User: The target is a STAS domain-containing protein from Acinetobacter.

Target sequence: MSLLTKNENQYILLDSSINYLDSTAYLSLIFLNGEELTLKSTHLLSVGYTFIYYIKDNQSIKIHINPSSEQTIHKLQLLFDEALNYELSFE

Starting minibinder: MSRRKRRLRRIRLMYAAAEEVEAELESQIRKYRRLLAAAGSPDERQRLKAKIAFLKALYAFNLDLMERVRRLMERAEEQVEEEEAEEAAQ

All structures and binding outcomes here are computed predictions, not measurements.

The first round mutates the binder's alanine 17 to asparagine and leucine 58 to valine. Ala17 rests against the target's Leu45 and Tyr53, and Leu58 against its Tyr49. Is the binder improved?

Model: It appears not; predicted binding worsens sharply, and the binder can no longer be placed reliably. Asparagine may crowd a tight spot, or valine may weaken the helix. The starting sequence remains the working design.

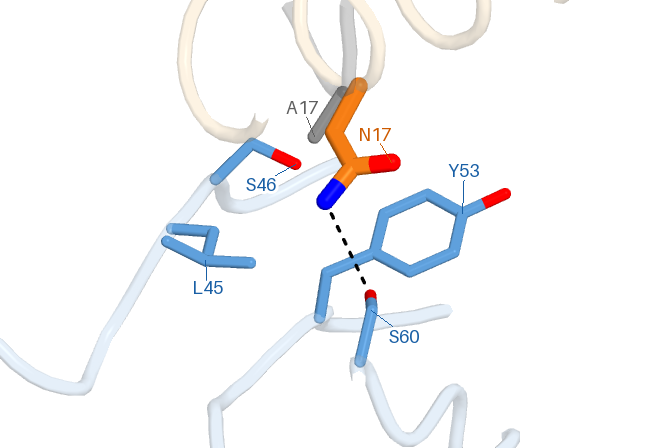
Alanine 17 to asparagine near target Leu45, Ser46, Tyr53 and Ser60, with the old side chain gray, the new one orange and target residues blue. Dashes in these pictures mark polar contacts in a single prediction; some don't hold up in repeat predictions, and the text doesn't count them.

User: Next come arginine 10 to histidine and phenylalanine 61 to tryptophan. Arg10 touches the target's Thr42, and Phe61 its Gln77 and Asp81. Does this variant weaken or strengthen the association?

Model: It strengthens the predicted association and becomes the working design. His10 hydrogen-bonds to the target's Thr42 backbone and reaches Ile55, while Trp61 adds target Phe80. The larger ring plausibly covers more of the target's helix, though either mutation could be responsible.

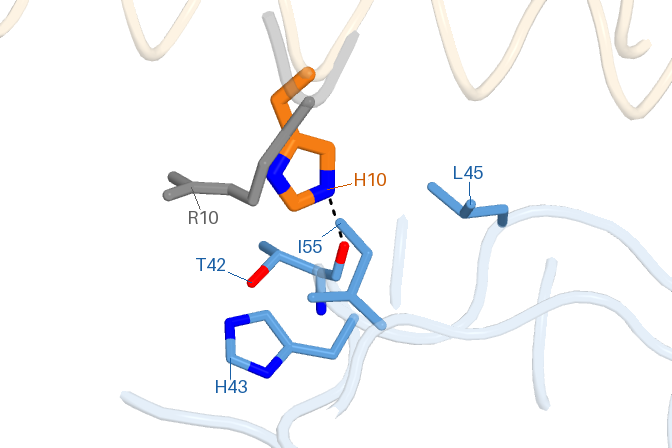
Arginine 10 to histidine, with target Thr42, His43, Leu45 and Ile55.

User: Gln28 lies against target Tyr49, while Lys51 hydrogen-bonds to that tyrosine and forms a salt bridge with target Glu70. Do glutamine 28 to asparagine and lysine 51 to phenylalanine leave binding unchanged?

Model: No, predicted binding drops steeply, so both are discarded. Asn28 makes no lasting contact, and Phe51 touches Tyr49 without either polar bond. Shorter reach and lost polar partners may both contribute.

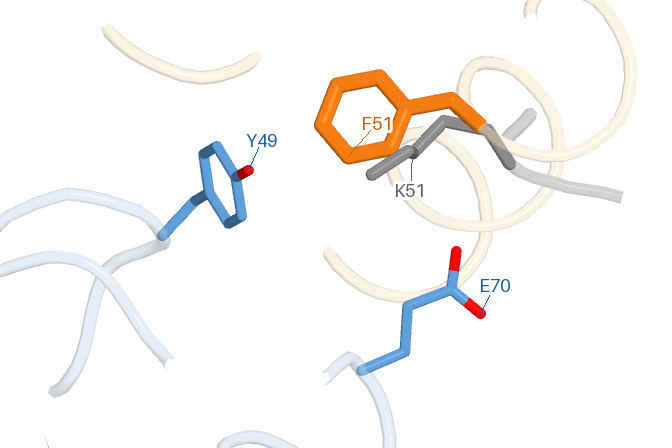
Lysine 51 to phenylalanine, with target Tyr49 and Glu70.

User: Ala18 only grazes target Ser46. True or false: relative to the working design, alanine 18 to leucine would favor binding.

Model: True, according to the prediction, and it is kept. Leu18 settles against Ser46, probably filling space that alanine leaves empty. On the binder's second helix, Trp61 gains contact with target His74 and a hydrogen bond to Asp81, although binder Asp64 also ends up near that like charge.

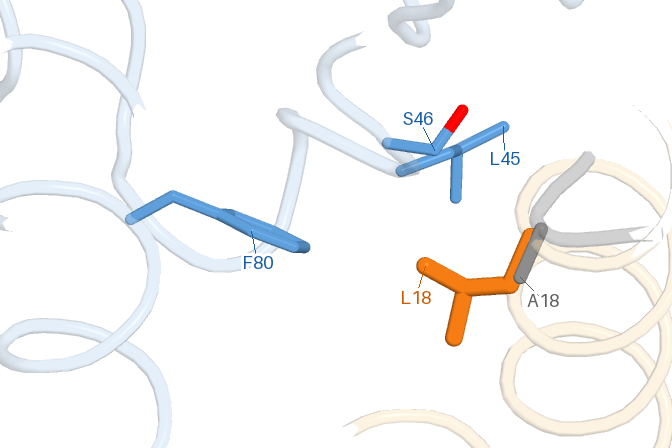
Alanine 18 to leucine, with target Leu45, Ser46 and Phe80.

User: Now take histidine 10 to arginine, methionine 14 to glutamine and leucine 72 to lysine. His10 bonds to the target's Thr42 backbone, Met14 touches its Leu45, and Leu72 its Leu88. Do these strengthen the binder's hold?

Model: Yes, modeled binding strengthens, and all three enter the working design. Arg10 lies against target Thr42 and Ile55. Gln14 keeps the Leu45 contact and hydrogen-bonds to the backbone of target Leu44 and Leu45. Lys72 still touches Leu88 and adds a salt bridge to target Glu87. Adding polar bonds while preserving packing probably helps, but the credit cannot be divided.

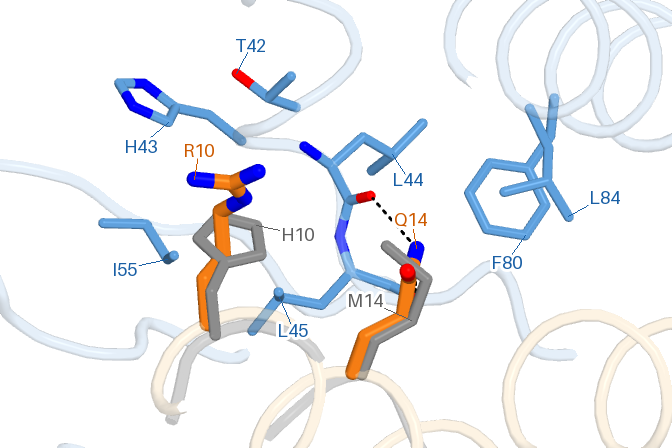
Histidine 10 to arginine and methionine 14 to glutamine, with target Thr42, His43, Leu44, Leu45, Ile55, Phe80 and Leu84.

User: Leu58 now only brushes target Tyr49 and Gln77. If leucine 58 to glutamine were the only difference, would binding remain the same?

Model: No, it is predicted to decrease greatly, so leucine stays. Gln58 leans on Gln77, but Trp61 loses target His74 and Leu78, and Gln14 loses its bond to target Leu44. Leucine's nonpolar shape may support the surrounding interface despite making little contact itself.

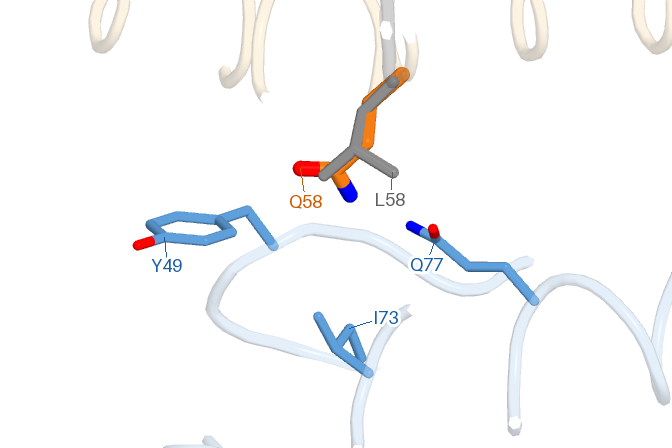
Leucine 58 to glutamine, with target Tyr49, Ile73 and Gln77.

User: Leu25 skims target Tyr49. Arg68 forms a salt bridge with target Asp81, touches Leu84 and hydrogen-bonds to Asn85. Is the binder improved by leucine 25 to tyrosine with arginine 68 to valine?

Model: It appears not; predicted binding hardly changes, and neither is kept. Tyr25 rests on Tyr49, while Val68 gives up arginine's contacts and just grazes target Leu88. A gain may offset a loss, or arginine's bonds may be worth less than they look.

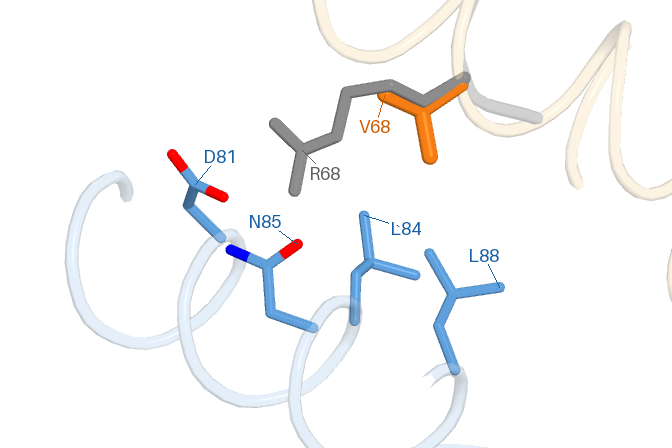
Arginine 68 to valine, with target Asp81, Leu84, Asn85 and Leu88.

User: Glu24 lies along the target from Gly48 to Phe51, hydrogen-bonding to the Tyr49 and Thr50 backbone and the Thr50 side chain. Does glutamate 24 to tyrosine weaken or strengthen the association?

Model: It weakens it greatly in the model, so glutamate stays. Tyr24 retains a Thr50 hydrogen bond and touches Phe51, but the backbone bonds vanish, as does binder Glu20's salt bridge to target Lys62. This loop seems to need a carboxylate to accept its backbone hydrogen bonds.

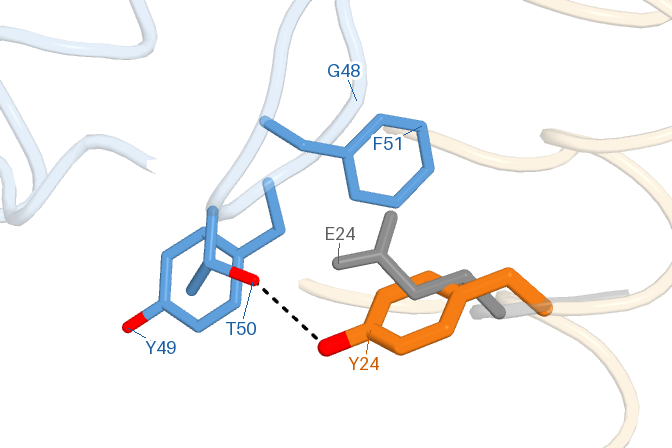
Glutamate 24 to tyrosine, with target Gly48, Tyr49, Thr50 and Phe51.

User: What about leucine 25 to aspartate and lysine 72 to tyrosine? Leu25 brushes target Tyr49, and Lys72 pairs with target Glu87 while touching Leu88. Is binding unchanged?

Model: No, computed binding falls a long way, and the pair is dropped. Tyr72 touches target Leu88 and Glu91 but forfeits the salt bridge. Asp25 still only brushes Tyr49, which binder Glu24 now loses. A second negative charge beside Glu24 may disturb its grip, although the lost bridge could matter too.

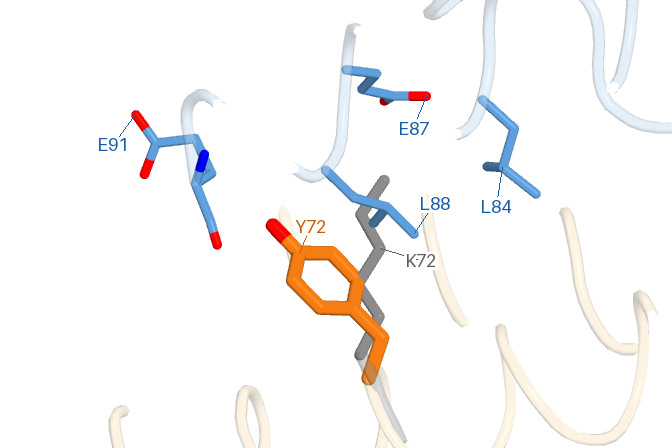
Lysine 72 to tyrosine, with target Leu84, Glu87, Leu88 and Glu91.

User: This round combines leucine 13 to alanine, phenylalanine 54 to proline and leucine 58 to phenylalanine. Leu13 grazes target Leu45 and Ser60, Phe54 covers target Tyr49, Glu70 and Ile73, and Leu58 grazes Tyr49 and Gln77. True or false: these would favor binding.

Model: False; they are predicted to disfavor it heavily and are not kept. Ala13 makes only faint contact. Phe58 meets target Gly48, Tyr49 and Gln77, but Pro54 hardly reaches even Glu70. Proline removes an aromatic surface and tends to kink helices, making it the likeliest cause, though it is not tested alone.

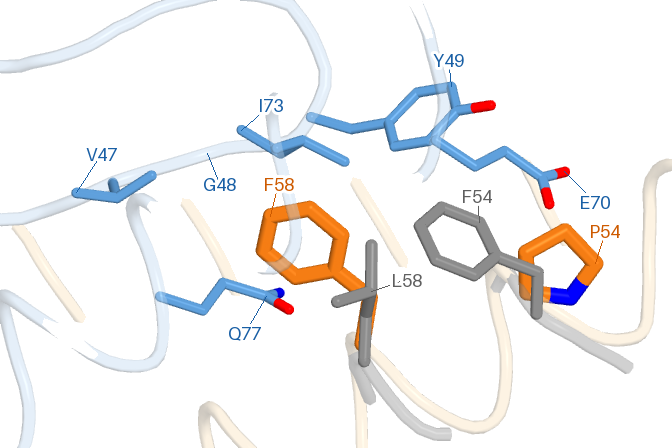
Leucine 58 to phenylalanine and phenylalanine 54 to proline, with target Val47, Gly48, Tyr49, Glu70, Ile73 and Gln77.

User: Lys51 has its hydrogen bond to target Tyr49 and salt bridge to Glu70. Does lysine 51 to histidine strengthen the hold?

Model: No, predicted binding stays roughly where it is, and lysine is retained. His51 touches and hydrogen-bonds to both residues. Together with the earlier phenylalanine variant, this suggests that polar bonding matters more here than a full positive charge.

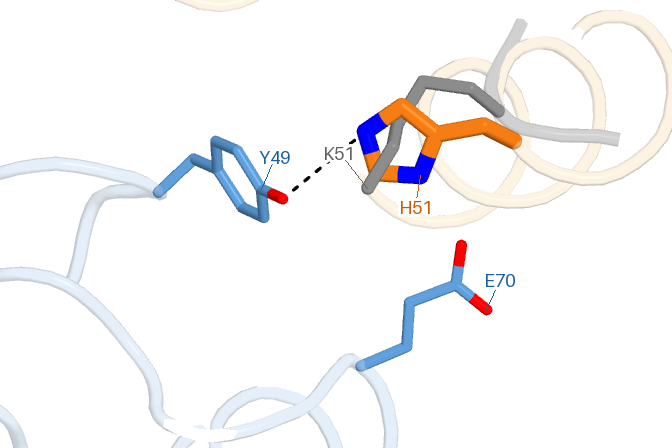
Lysine 51 to histidine, with target Tyr49 and Glu70.

User: Arg10 touches target Thr42 and Ile55, Glu24 grips the target's Tyr49 loop, and Leu55 rests on Tyr49. If arginine 10 to lysine, glutamate 24 to glutamine and leucine 55 to isoleucine were the only differences, would binding remain the same?

Model: No, it is expected to decrease, so the working design stands. Lys10 and Ile55 preserve their predecessors' contacts, whereas Gln24 loses the hydrogen bonds and touches only target Phe51. That points toward the missing carboxylate without isolating it.

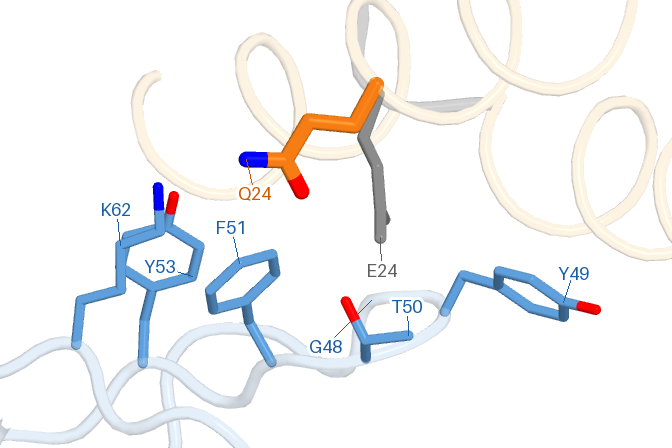
Glutamate 24 to glutamine, with target Gly48, Tyr49, Thr50, Phe51, Tyr53 and Lys62.

User: Arg68 still engages target Asp81, Leu84 and Asn85. Is the binder improved by arginine 68 to phenylalanine?

Model: It appears not; modeled binding is much worse, so arginine stays. Phe68 lies against target Leu84 and Leu88, but arginine's polar bonds disappear, along with binder Trp61's bond to Asp81. The valine variant also loses arginine's bonds at little apparent cost, so either the ring's bulk is the problem or Tyr25 compensates in that variant.

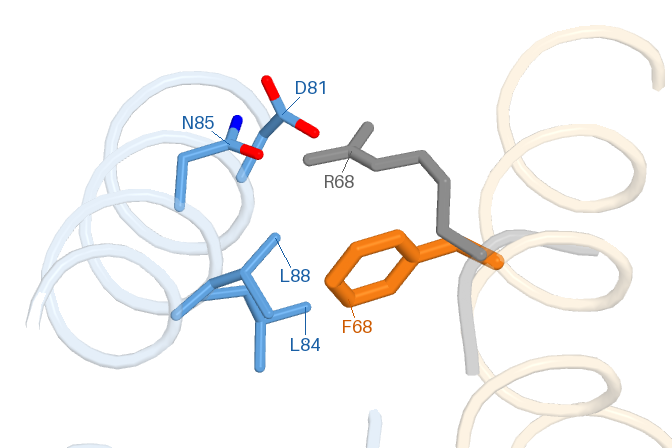
Arginine 68 to phenylalanine, with target Asp81, Leu84, Asn85 and Leu88.

User: Gln28 sits against target Tyr49. Does glutamine 28 to methionine weaken or strengthen the association?

Model: It does neither in the prediction, and glutamine is retained. Met28 keeps the Tyr49 contact that the shorter asparagine loses, so reach seems more important than polarity here.

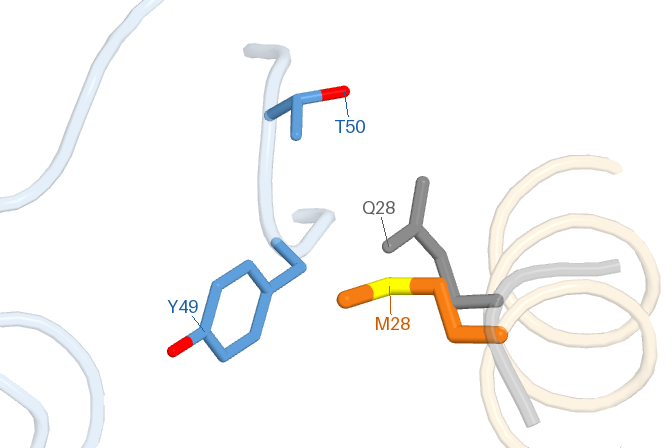
Glutamine 28 to methionine, with target Tyr49 and Thr50.

User: Glu20 touches and hydrogen-bonds to target Tyr53 and pairs with Lys62, while Leu58 skims target Tyr49 and Gln77. Do glutamate 20 to aspartate and leucine 58 to glutamine leave binding unchanged?

Model: No, predicted binding falls sharply, with no dependable bound arrangement, and both are rejected. Aspartate may be too short for glutamate's partners, but Gln58 is already very damaging alone, so aspartate's share is unknown.

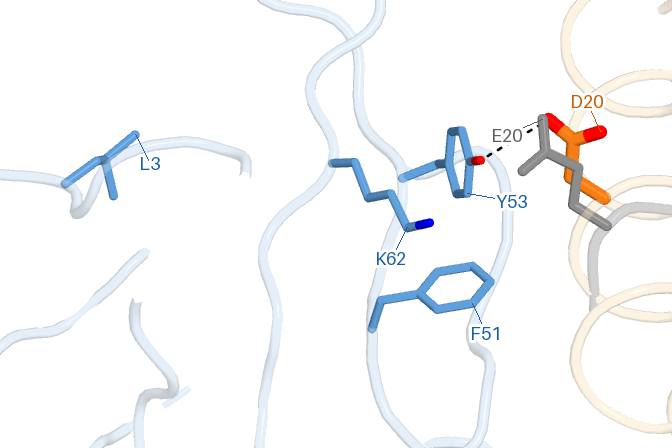
Glutamate 20 to aspartate, with target Leu3, Phe51, Tyr53 and Lys62.

User: Ala17 nestles against target Leu45 and Tyr53, its backbone hydrogen-bonding to Ser46, and Leu55 touches target Tyr49. True or false: alanine 17 to glutamine with leucine 55 to isoleucine would favor binding.

Model: False; the model strongly disfavors the pair and finds no trustworthy placement, so neither is kept. Ile55 holds its contact in an earlier round, whereas both variants that enlarge Ala17 lose their placement. Crowding there is the likelier explanation.

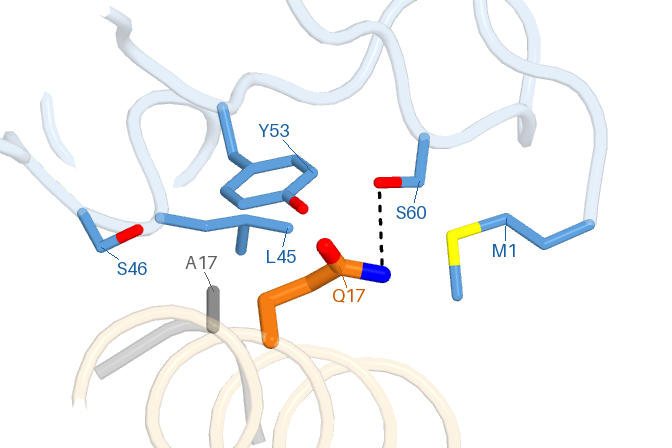
Alanine 17 to glutamine, with target Met1, Leu45, Ser46, Tyr53 and Ser60.

User: Which design is best overall?

Model: The working design from round five, which is predicted to bind far better than the start. It carries Gln14, Leu18, Trp61 and Lys72, with Arg10 restored.

Final sequence: MSRRKRRLRRIRLQYAALEEVEAELESQIRKYRRLLAAAGSPDERQRLKAKIAFLKALYAWNLDLMERVRRKMERAEEQVEEEEAEEAAQ

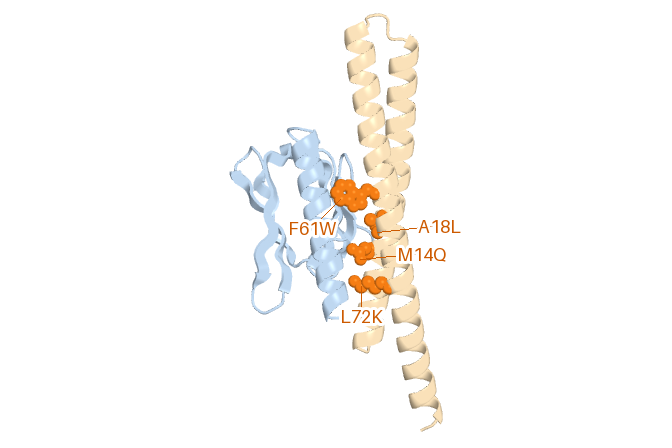
The final complex, with the target pale blue, the binder pale orange and side chains that differ from the start as orange spheres.

User: What does this target want from a binder?

Model: On the binder's first helix, the predictions favor a small Ala17 against target Leu45 and Tyr53, Leu18 over Ser46, and a Glu24 carboxylate on the Tyr49 and Thr50 backbone. The best design also uses Gln14 to bond to the target's Leu44 and Leu45 backbone, and Glu20 to reach Tyr53 and Lys62.

Around target Tyr49, they favor a long side chain at binder position 28, a hydrogen-bonding one at 51, and nonpolar Phe54 and Leu58. Farther along the second helix, Trp61 covers the target near Gln77, while Arg68 and Lys72 meet its acidic Asp81 and Glu87.

The clearest things to avoid are tyrosine at binder position 24, glutamine at 58 and phenylalanine at 68, each predicted to be very costly alone. Combined mutations also argue, less directly, against enlarging Ala17, neutralizing Glu24, placing aspartate at 25 or putting proline at 54.